The target is a pyocin S6 family toxin immunity protein from Pseudomonas.

Target sequence: MSEDDNKAGSPTLQRRNERDQQNLMFLCIAGFFPDGHENEFVQFELDVAPEFNQAVLDLIGWSSLEDGVRHGVVELTATQVRQIENVLGKPIPSDLDIYISVFA

Starting nanobody, numbered sequentially along its chain: EVQLLESGGGEVQPGGSLRLSCAASGFSIESSLMSWYRQAPGKQREWVSTIVTPEVIAYAESVKGRFTISRDNAKNTLYLQMSSLRAEDTAVYYCAALVQDEEGHIVGYYWGQGTLVTVKP

Here is the predicted structure of the unmutated complex.
Amino acid sequence: MSEDDNKAGSPTLQRRNERDQQNLMFLCIAGFFPDGHENEFVQFELDVAPEFNQAVLDLIGWSSLEDGVRHGVVELTATQVRQIENVLGKPIPSDLDIYISVFA
Amino acid sequence: EVQLLESGGGEVQPGGSLRLSCAASGFSIESSLMSWYRQAPGKQREWVSTIVTPEVIAYAESVKGRFTISRDNAKNTLYLQMSSLRAEDTAVYYCAALVQDEEGHIVGYYWGQGTLVTVKP
Repeated sequence: MSEDDNKAGSPTLQRRNERDQQNLMFLCIAGFFPDGHENEFVQFELDVAPEFNQAVLDLIGWSSLEDGVRHGVVELTATQVRQIENVLGKPIPSDLDIYISVFA
Repeated sequence: EVQLLESGGGEVQPGGSLRLSCAASGFSIESSLMSWYRQAPGKQREWVSTIVTPEVIAYAESVKGRFTISRDNAKNTLYLQMSSLRAEDTAVYYCAALVQDEEGHIVGYYWGQGTLVTVKP
């Protein structure tokens, strides 16, 4: 059984599936007020641009985006948040609980 | 109003099976990152499994091969099929949602109240 049999009659479908899977995954940073706060909505959201993926993955100890799915939604330490700020060149609020996940 | 309601917990013998359900309302599970977590007495909450799409699914090493996450978009319900249960699987199981709106922006991060699974010795 091989992928060659699946590609024989559908070159456009094969390319779309490959692109769709690439487009399904990105690192998302989200900030929320700490537990107990009446406002449960997101207060900060930042999608990591693809050129920064590897640097952010290295900082948090993930080997790839696919590996990141295996962590679910992970709260970042204050140290990790500051390191990510430096990598991205963008401020991240220090008064929120900051999470990172692989999203689609 | 976002709500997550878990059900299906109970007592089971070692090696047994249970299916947990998490009925979601106020948002679509299809576009959201859906997870199961668990917390055993006296321990920190532990990630169990996440589904981002039917093709992007992950499991904690301790449950691989025994647990299966799935969803029914028509019923807006997340499932966790648990088999080959062990005493170590005894915990309160929580459904969690990192919710997206229709434009793909994160809205909120929500938890259910939990359902107790007890694996008797």

All structures and binding outcomes described here were computed, and none was measured in an assay.

## Trial 1: Position 53

The binder edit Thr53Met, in CDR2, was predicted to be severely damaging relative to the starting design, which served as the reference until bettered. Threonine had only grazed target Ala104, and the variant could not be placed reliably on the target. The longer methionine may have lacked room, but so light a contact did not explain the result.

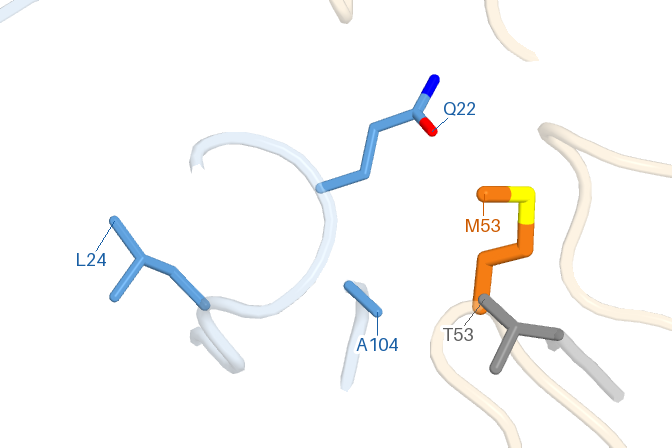
Thr53Met near target Gln22, Leu24 and Ala104, with the old side chain gray, the new one orange and target residues blue. In every panel, a dashed line is a polar contact in that particular model; the text counts only contacts that most of the models share.

## Trial 2: Position 98

Leu98Ile, in CDR3, was predicted to be highly damaging. Leucine had packed against target Phe32, Val73 and Phe103, whereas isoleucine yielded no dependable complex. The two side chains share their size and hydrophobic character, but isoleucine branches closer to the backbone, which suggested that shape mattered at this nonpolar patch.

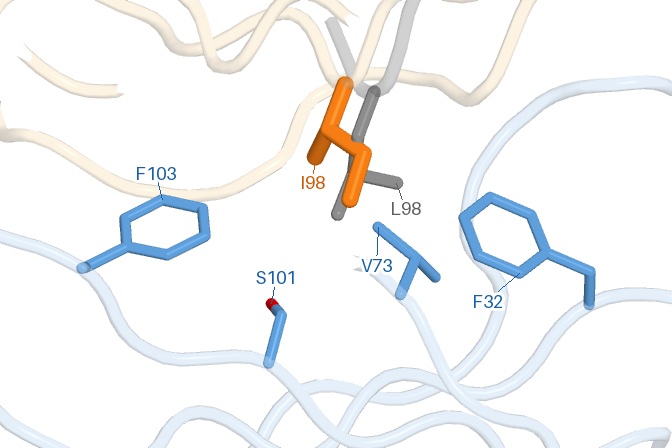
Leu98Ile among target Phe32, Val73, Ser101 and Phe103.

## Trial 3: Positions 58, 100 and 109

Together, Ala58Asn, Gln100Arg and Tyr109Phe were predicted to be strongly damaging. In the reference, Ala58 lay against target Val69 and Arg70, Gln100 against target Phe103, and Tyr109 against target Phe32, Val73 and Tyr99. Three packing sites changed at once and no trustworthy pose emerged, so the loss could not be traced to one edit.

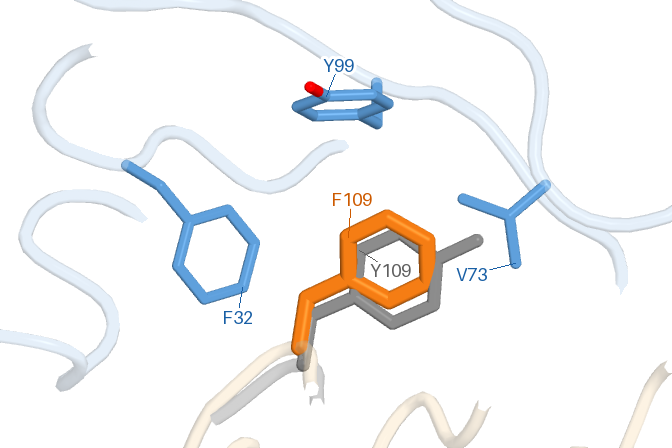
Tyr109Phe with target Phe32, Val73 and Tyr99.

## Trial 4: Position 105

His105Phe, in CDR3, was predicted to be tolerated, with no real gain, and was not kept. Histidine had hydrogen-bonded to target Glu45. The phenyl ring, unable to make that bond, rested on target Thr12 and Arg15 instead. The new packing plausibly offset the lost polar contact.

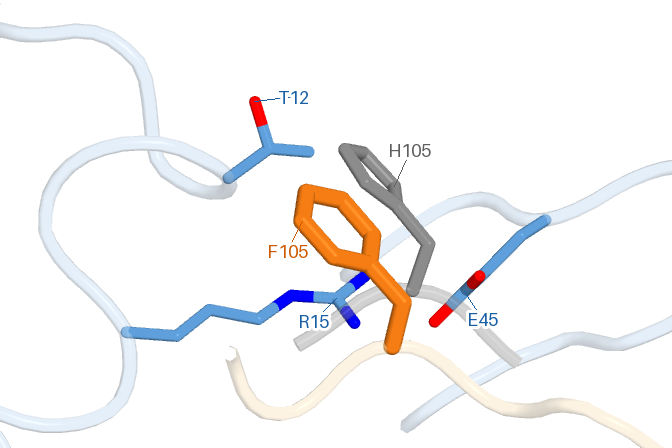
His105Phe beside target Thr12, Arg15 and Glu45.

## Trial 5: Positions 104, 108 and 109

The CDR3 edits Gly104Tyr, Gly108Ala and Tyr109Ala were predicted to be very damaging as a set. Binder Gly104 had brushed target Glu45, and binder Gly108 had skimmed target Phe32, Glu40 and Val42. The variant's placement was uncertain. Replacing flexible glycines may have strained the loop, and alanine at 109 removed a ring that had covered hydrophobic target surface, but these effects could not be separated.

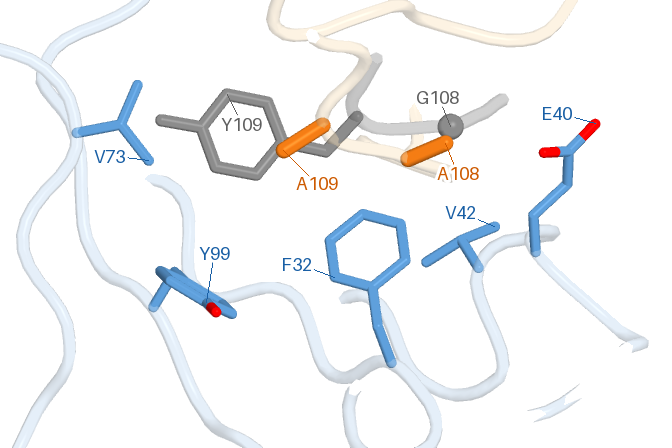
Tyr109Ala and Gly108Ala laid onto the earlier design's pose, with target Phe32, Glu40, Val42, Val73 and Tyr99.

## Trial 6: Positions 31, 99 and 106

Ser31Tyr, Val99Ala and Ile106Val were predicted to be highly advantageous, and all three entered the new reference. In CDR1, Ser31 had scarcely reached target Phe103, while the larger tyrosine packed on target Arg16. Binder position 99 made no lasting target contact in either form. At 106, valine gave up isoleucine's packing on target Cys28 and Phe103 but still lay against target Val42 and Glu45, keeping the backbone hydrogen bond to the latter. Aromatic rings often pack well on arginine, so Tyr31 may have helped, although it was never tested alone.

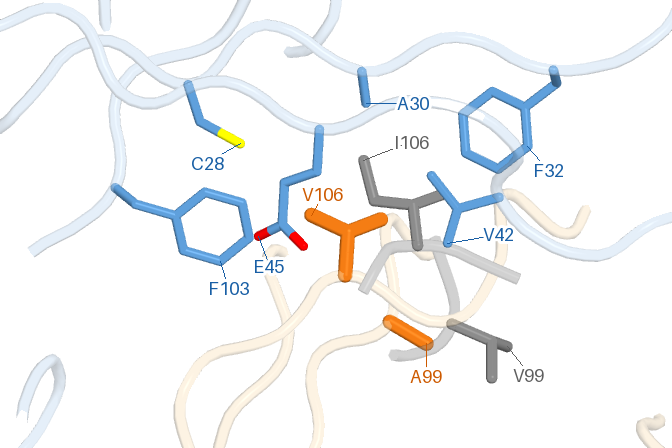
Ile106Val and Val99Ala with target Cys28, Ala30, Phe32, Val42, Glu45 and Phe103.

## Trial 7: Positions 33, 58 and 106

Combining Leu33Ile, Ala58Glu and Val106Gly was predicted to be severely damaging. Binder residue 33 held on to target Phe103 but lost target Val73. Gly106 kept its backbone bond to target Glu45 but had no side chain to pack there or on target Val42, and binder Asp101 lost its backbone bond to target Arg16.

Binder Glu58 retained alanine's packing and added a salt bridge to target Arg70, which also gained a backbone hydrogen bond from binder Tyr59. These polar gains apparently could not make up for the losses.

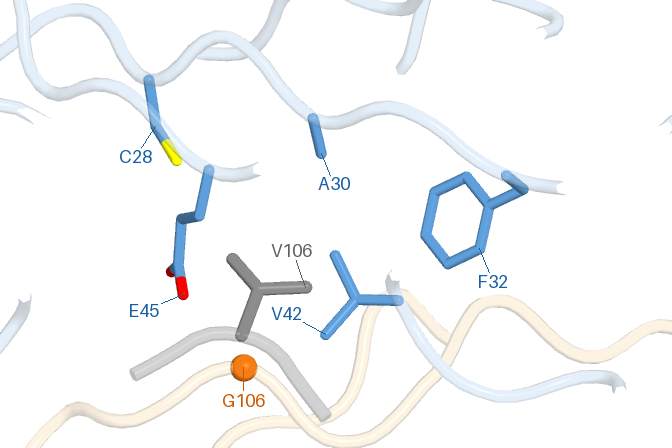
Val106Gly near target Cys28, Ala30, Phe32, Val42 and Glu45.

## Trial 8: Positions 52, 100 and 109

Val52Leu, Gln100Arg and Tyr109Phe were jointly predicted to be strongly damaging. Leu52 stayed on target Phe103 and traded target Ala104 for Val69 and Val102. Arg100 added packing on target Cys28 and a salt bridge to target Asp47, while Phe109 kept tyrosine's partners. Elsewhere, binder Gly104 lost a backbone bond to target Arg15, and binder Val107 left target Phe41. CDR3 may have been seated less well, but the contacts did not clearly account for so large a decline.

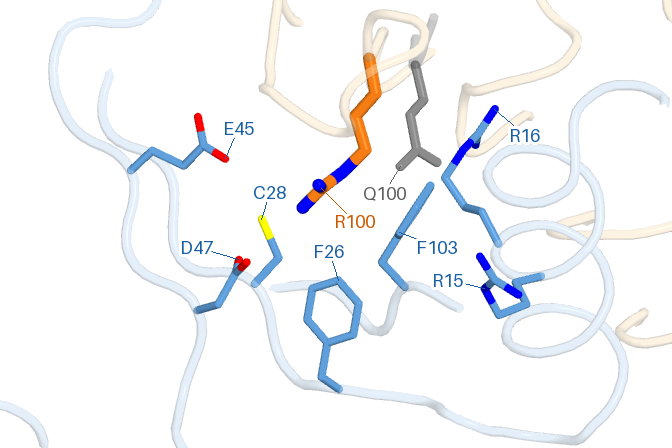
Gln100Arg with target Arg15, Arg16, Phe26, Cys28, Glu45, Asp47 and Phe103.

## Trial 9: Positions 52, 101 and 105

The set of Val52Ile, Asp101Gln and His105Lys was predicted to be very damaging. In the reference, Val52 packed on target Phe103 and Ala104, the Asp101 backbone bonded to target Arg16, and His105 touched target Thr12 while hydrogen-bonding to target Glu45. Without a reliable model of the variant complex, the cause remained open.

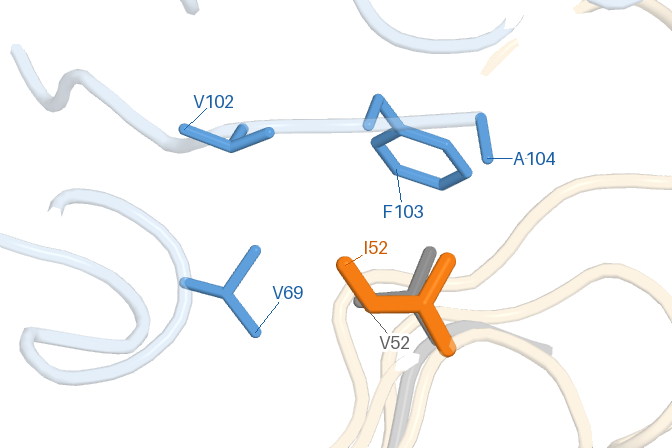
Val52Ile beside target Val69, Val102, Phe103 and Ala104.

## Trial 10: Position 56

Val56Ile, in CDR2, was predicted to be tolerated, leaving the reference unchanged. Isoleucine preserved the contact with target Val69 and extended to target Met25, while binder Val107 lost its packing on target Phe41. There seemed to be room for an extra carbon here, but no net benefit from it.

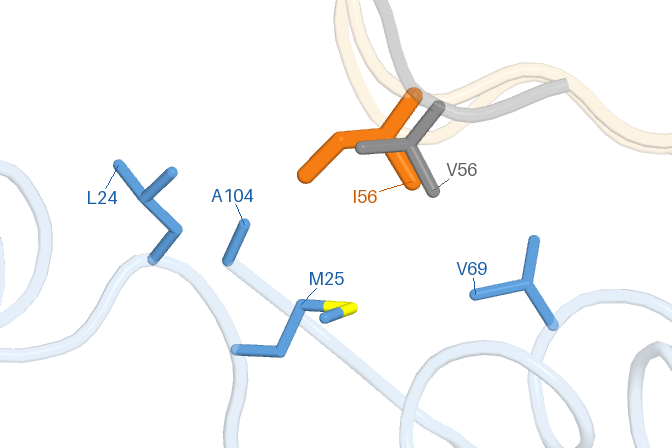
Val56Ile near target Leu24, Met25, Val69 and Ala104.

## Trial 11: Position 58

Ala58Gly, in CDR2, was predicted to be damaging. The alanine methyl group had nestled against target Val69 and Arg70, whereas glycine made only faint contact with that valine. Lost packing was the likely cause, perhaps along with a more flexible backbone.

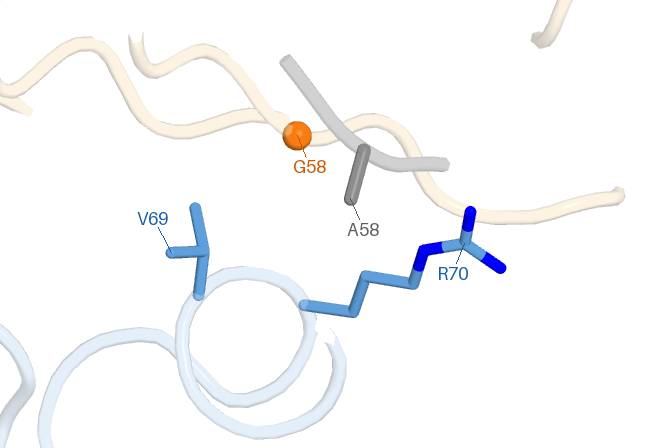
Ala58Gly with target Val69 and Arg70.

## Trial 12: Position 100

Gln100Lys, in CDR3, was predicted to be advantageous and was carried into the reference. Like glutamine, lysine packed on target Phe103, a contact suited to its long hydrocarbon stem. The differences lay elsewhere: binder Tyr59 gained a backbone hydrogen bond to target Arg70, while backbone bonds from binder Asp101 and Glu102 to target Arg16, and from binder Gly104 to target Arg15, disappeared. The gain belonged to this single edit, though its own contacts did not reveal why.

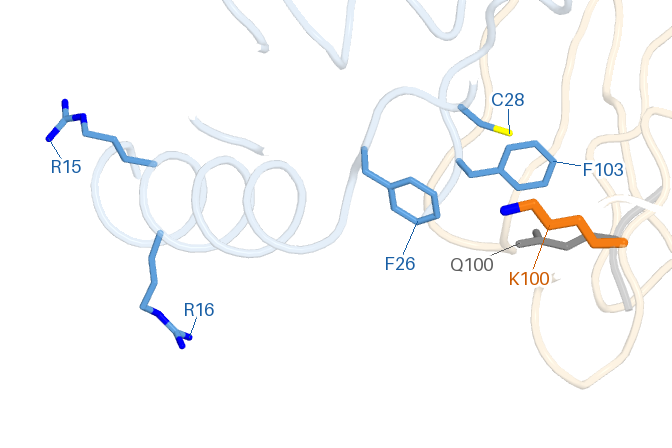
Gln100Lys among target Arg15, Arg16, Phe26, Cys28 and Phe103.

## Trial 13: Position 106

The reversal Val106Ile was predicted to be tolerated but essentially neutral, so valine stayed. In this reference valine packed on target Ala30, Val42 and Glu45. Isoleucine exchanged target Ala30 for Cys28 and kept the backbone bond to target Glu45. Either branched side chain seemed adequate, hinting that the gain in trial 6 owed more to the other edits.

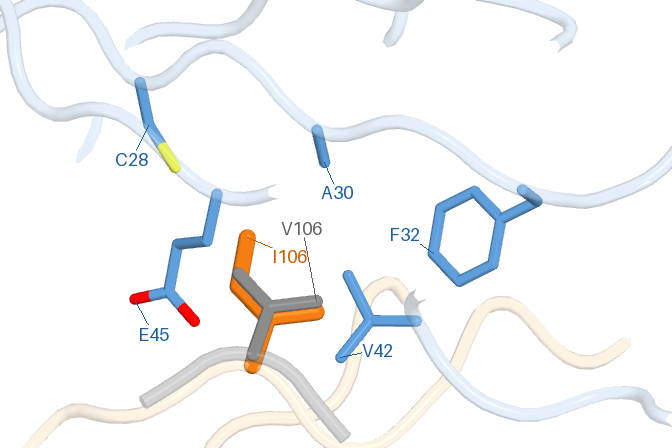
Val106Ile with target Cys28, Ala30, Phe32, Val42 and Glu45.

## Trial 14: Position 29

Ile29Val, in CDR1, was predicted to be tolerated without improving the design, and was set aside. Neither residue touched the target consistently. A salt bridge between binder Glu61 and target Arg70 vanished at little apparent cost, suggesting that it was dispensable.

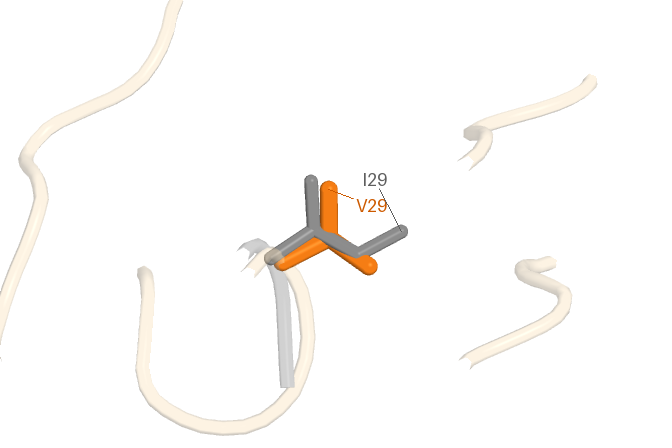
Ile29Val, with no target residue near enough to be drawn.

## Trial 15: Positions 35, 55 and 100

Ser35Gln, Glu55Thr and Lys100Leu were predicted to be severely damaging in combination. Binder residue 35 went from grazing target Gly72 to grazing target Val73 as well, and binder residue 55 had no steady contact before or after. Leu100 lost lysine's hold on target Phe103. The nanobody shifted, parting its Glu61 from target Arg70 and its Val106 from target Ala30. Either added bulk at 35 or lost packing at 100 could have driven the movement.

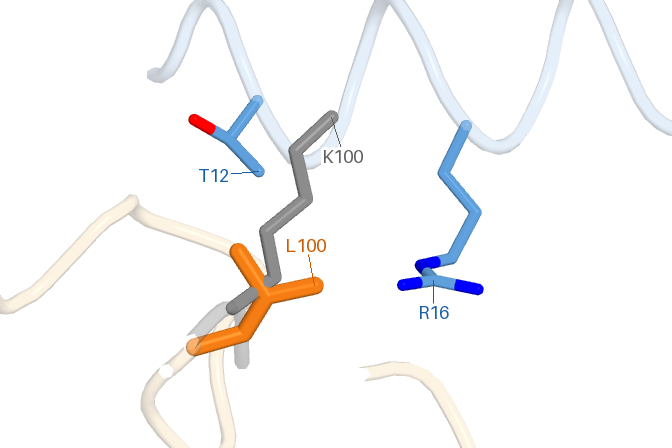
Lys100Leu near target Thr12 and Arg16, with the old binder laid onto the new pose.

## Trial 16: Positions 31, 32 and 59

Taken together, Tyr31Phe, Ser32Asp and Tyr59Leu were predicted to be highly damaging. In both this reference and the variant, binder residues 31 and 32 only brushed target Phe103. Leu59 kept the hydrogen bond to target Arg70, which used the binder's backbone. These unchanged contacts offered no explanation.

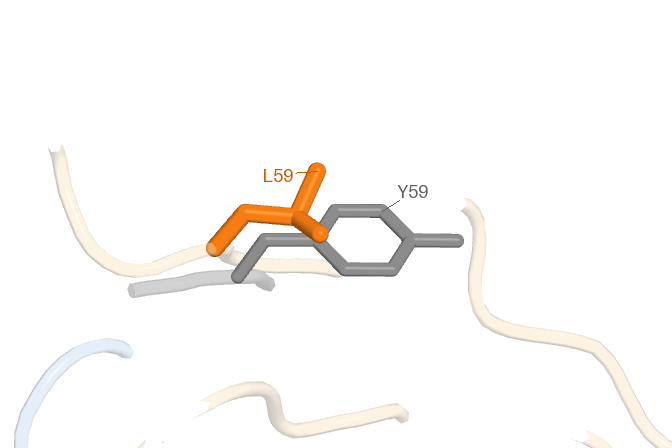
Tyr59Leu, with no target residue close enough to appear.

## Trial 17: Positions 32, 55 and 109

Ser32Arg, Glu55Asp and Tyr109Phe were predicted to be strongly damaging, and no credible pose was found. Of the original residues, only Tyr109 had packed firmly on the target. Every design containing Tyr109Phe fared much worse, so the hydroxyl may have mattered, but other edits always accompanied it, here including a bulky, charged arginine.

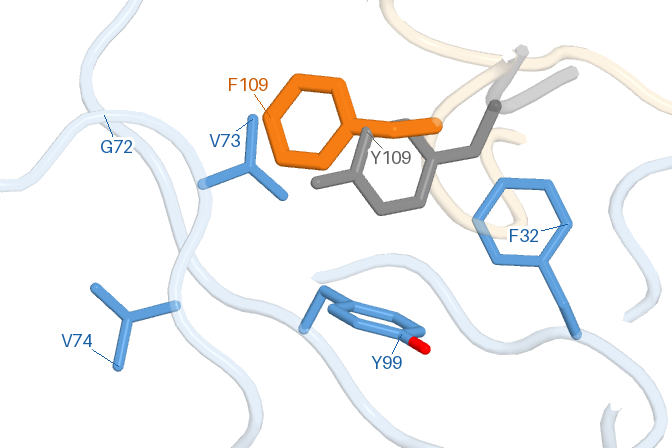
Tyr109Phe laid onto the earlier design's pose, with target Phe32, Gly72, Val73, Val74 and Tyr99.

## Trial 18: Position 52

Val52Phe, in CDR2, was predicted to be very damaging on its own. Valine had fitted against target Phe103 and Ala104, whereas the variant could not be positioned with confidence. The ring was probably too large for the site. The poor results with leucine and isoleucine agreed with that reading, although neither was tested alone.

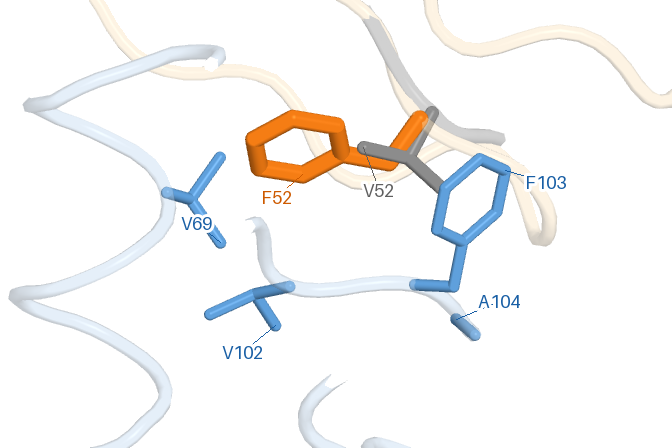
Val52Phe laid onto the earlier design's pose, with target Val69, Val102, Phe103 and Ala104.

## The resulting design

The best design was the reference from trial 12, carrying Ser31Tyr, Val99Ala, Gln100Lys and Ile106Val. It was predicted to be far better than the start, with a confidently modelled interface.

Final sequence: EVQLLESGGGEVQPGGSLRLSCAASGFSIEYSLMSWYRQAPGKQREWVSTIVTPEVIAYAESVKGRFTISRDNAKNTLYLQMSSLRAEDTAVYYCAALAKDEEGHVVGYYWGQGTLVTVKP

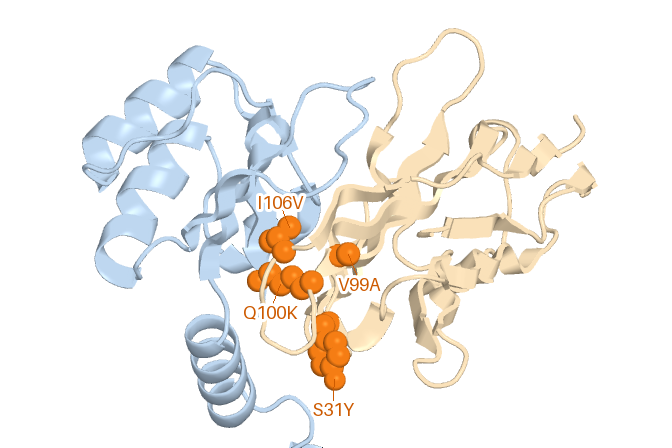
The final complex, with the target pale blue, the binder pale orange and side chains that differ from the start as orange spheres.

The predictions favored a binder that covered target Phe32, Val73 and Phe103 with Leu33, Leu98 and Tyr109. In CDR2 they favored compact nonpolar side chains: valine at 52 against target Phe103 and Ala104, valine or isoleucine at 56 against target Val69, and alanine at 58 against target Val69 and Arg70. In CDR3, lysine was preferred to glutamine at 100, and valine or isoleucine suited 106. Binder Tyr31 and Ala99 were favored only as part of a group. Hydrogen bonds involving backbone atoms completed the interface, joining binder Tyr37, Tyr59, Val106 and Val107 to target Val73, Arg70, Glu45 and Val42, respectively.

The clearest binder choices to avoid were isoleucine at 98, phenylalanine at 52 and glycine at 58, each predicted to be damaging alone. Replacing Tyr109 or stripping the side chain from 106 also looked risky, though only combined edits supported that. Designs that gained salt bridges while losing packing fared poorly, so the predictions appeared to favor preserving the close nonpolar fit over adding charge pairs.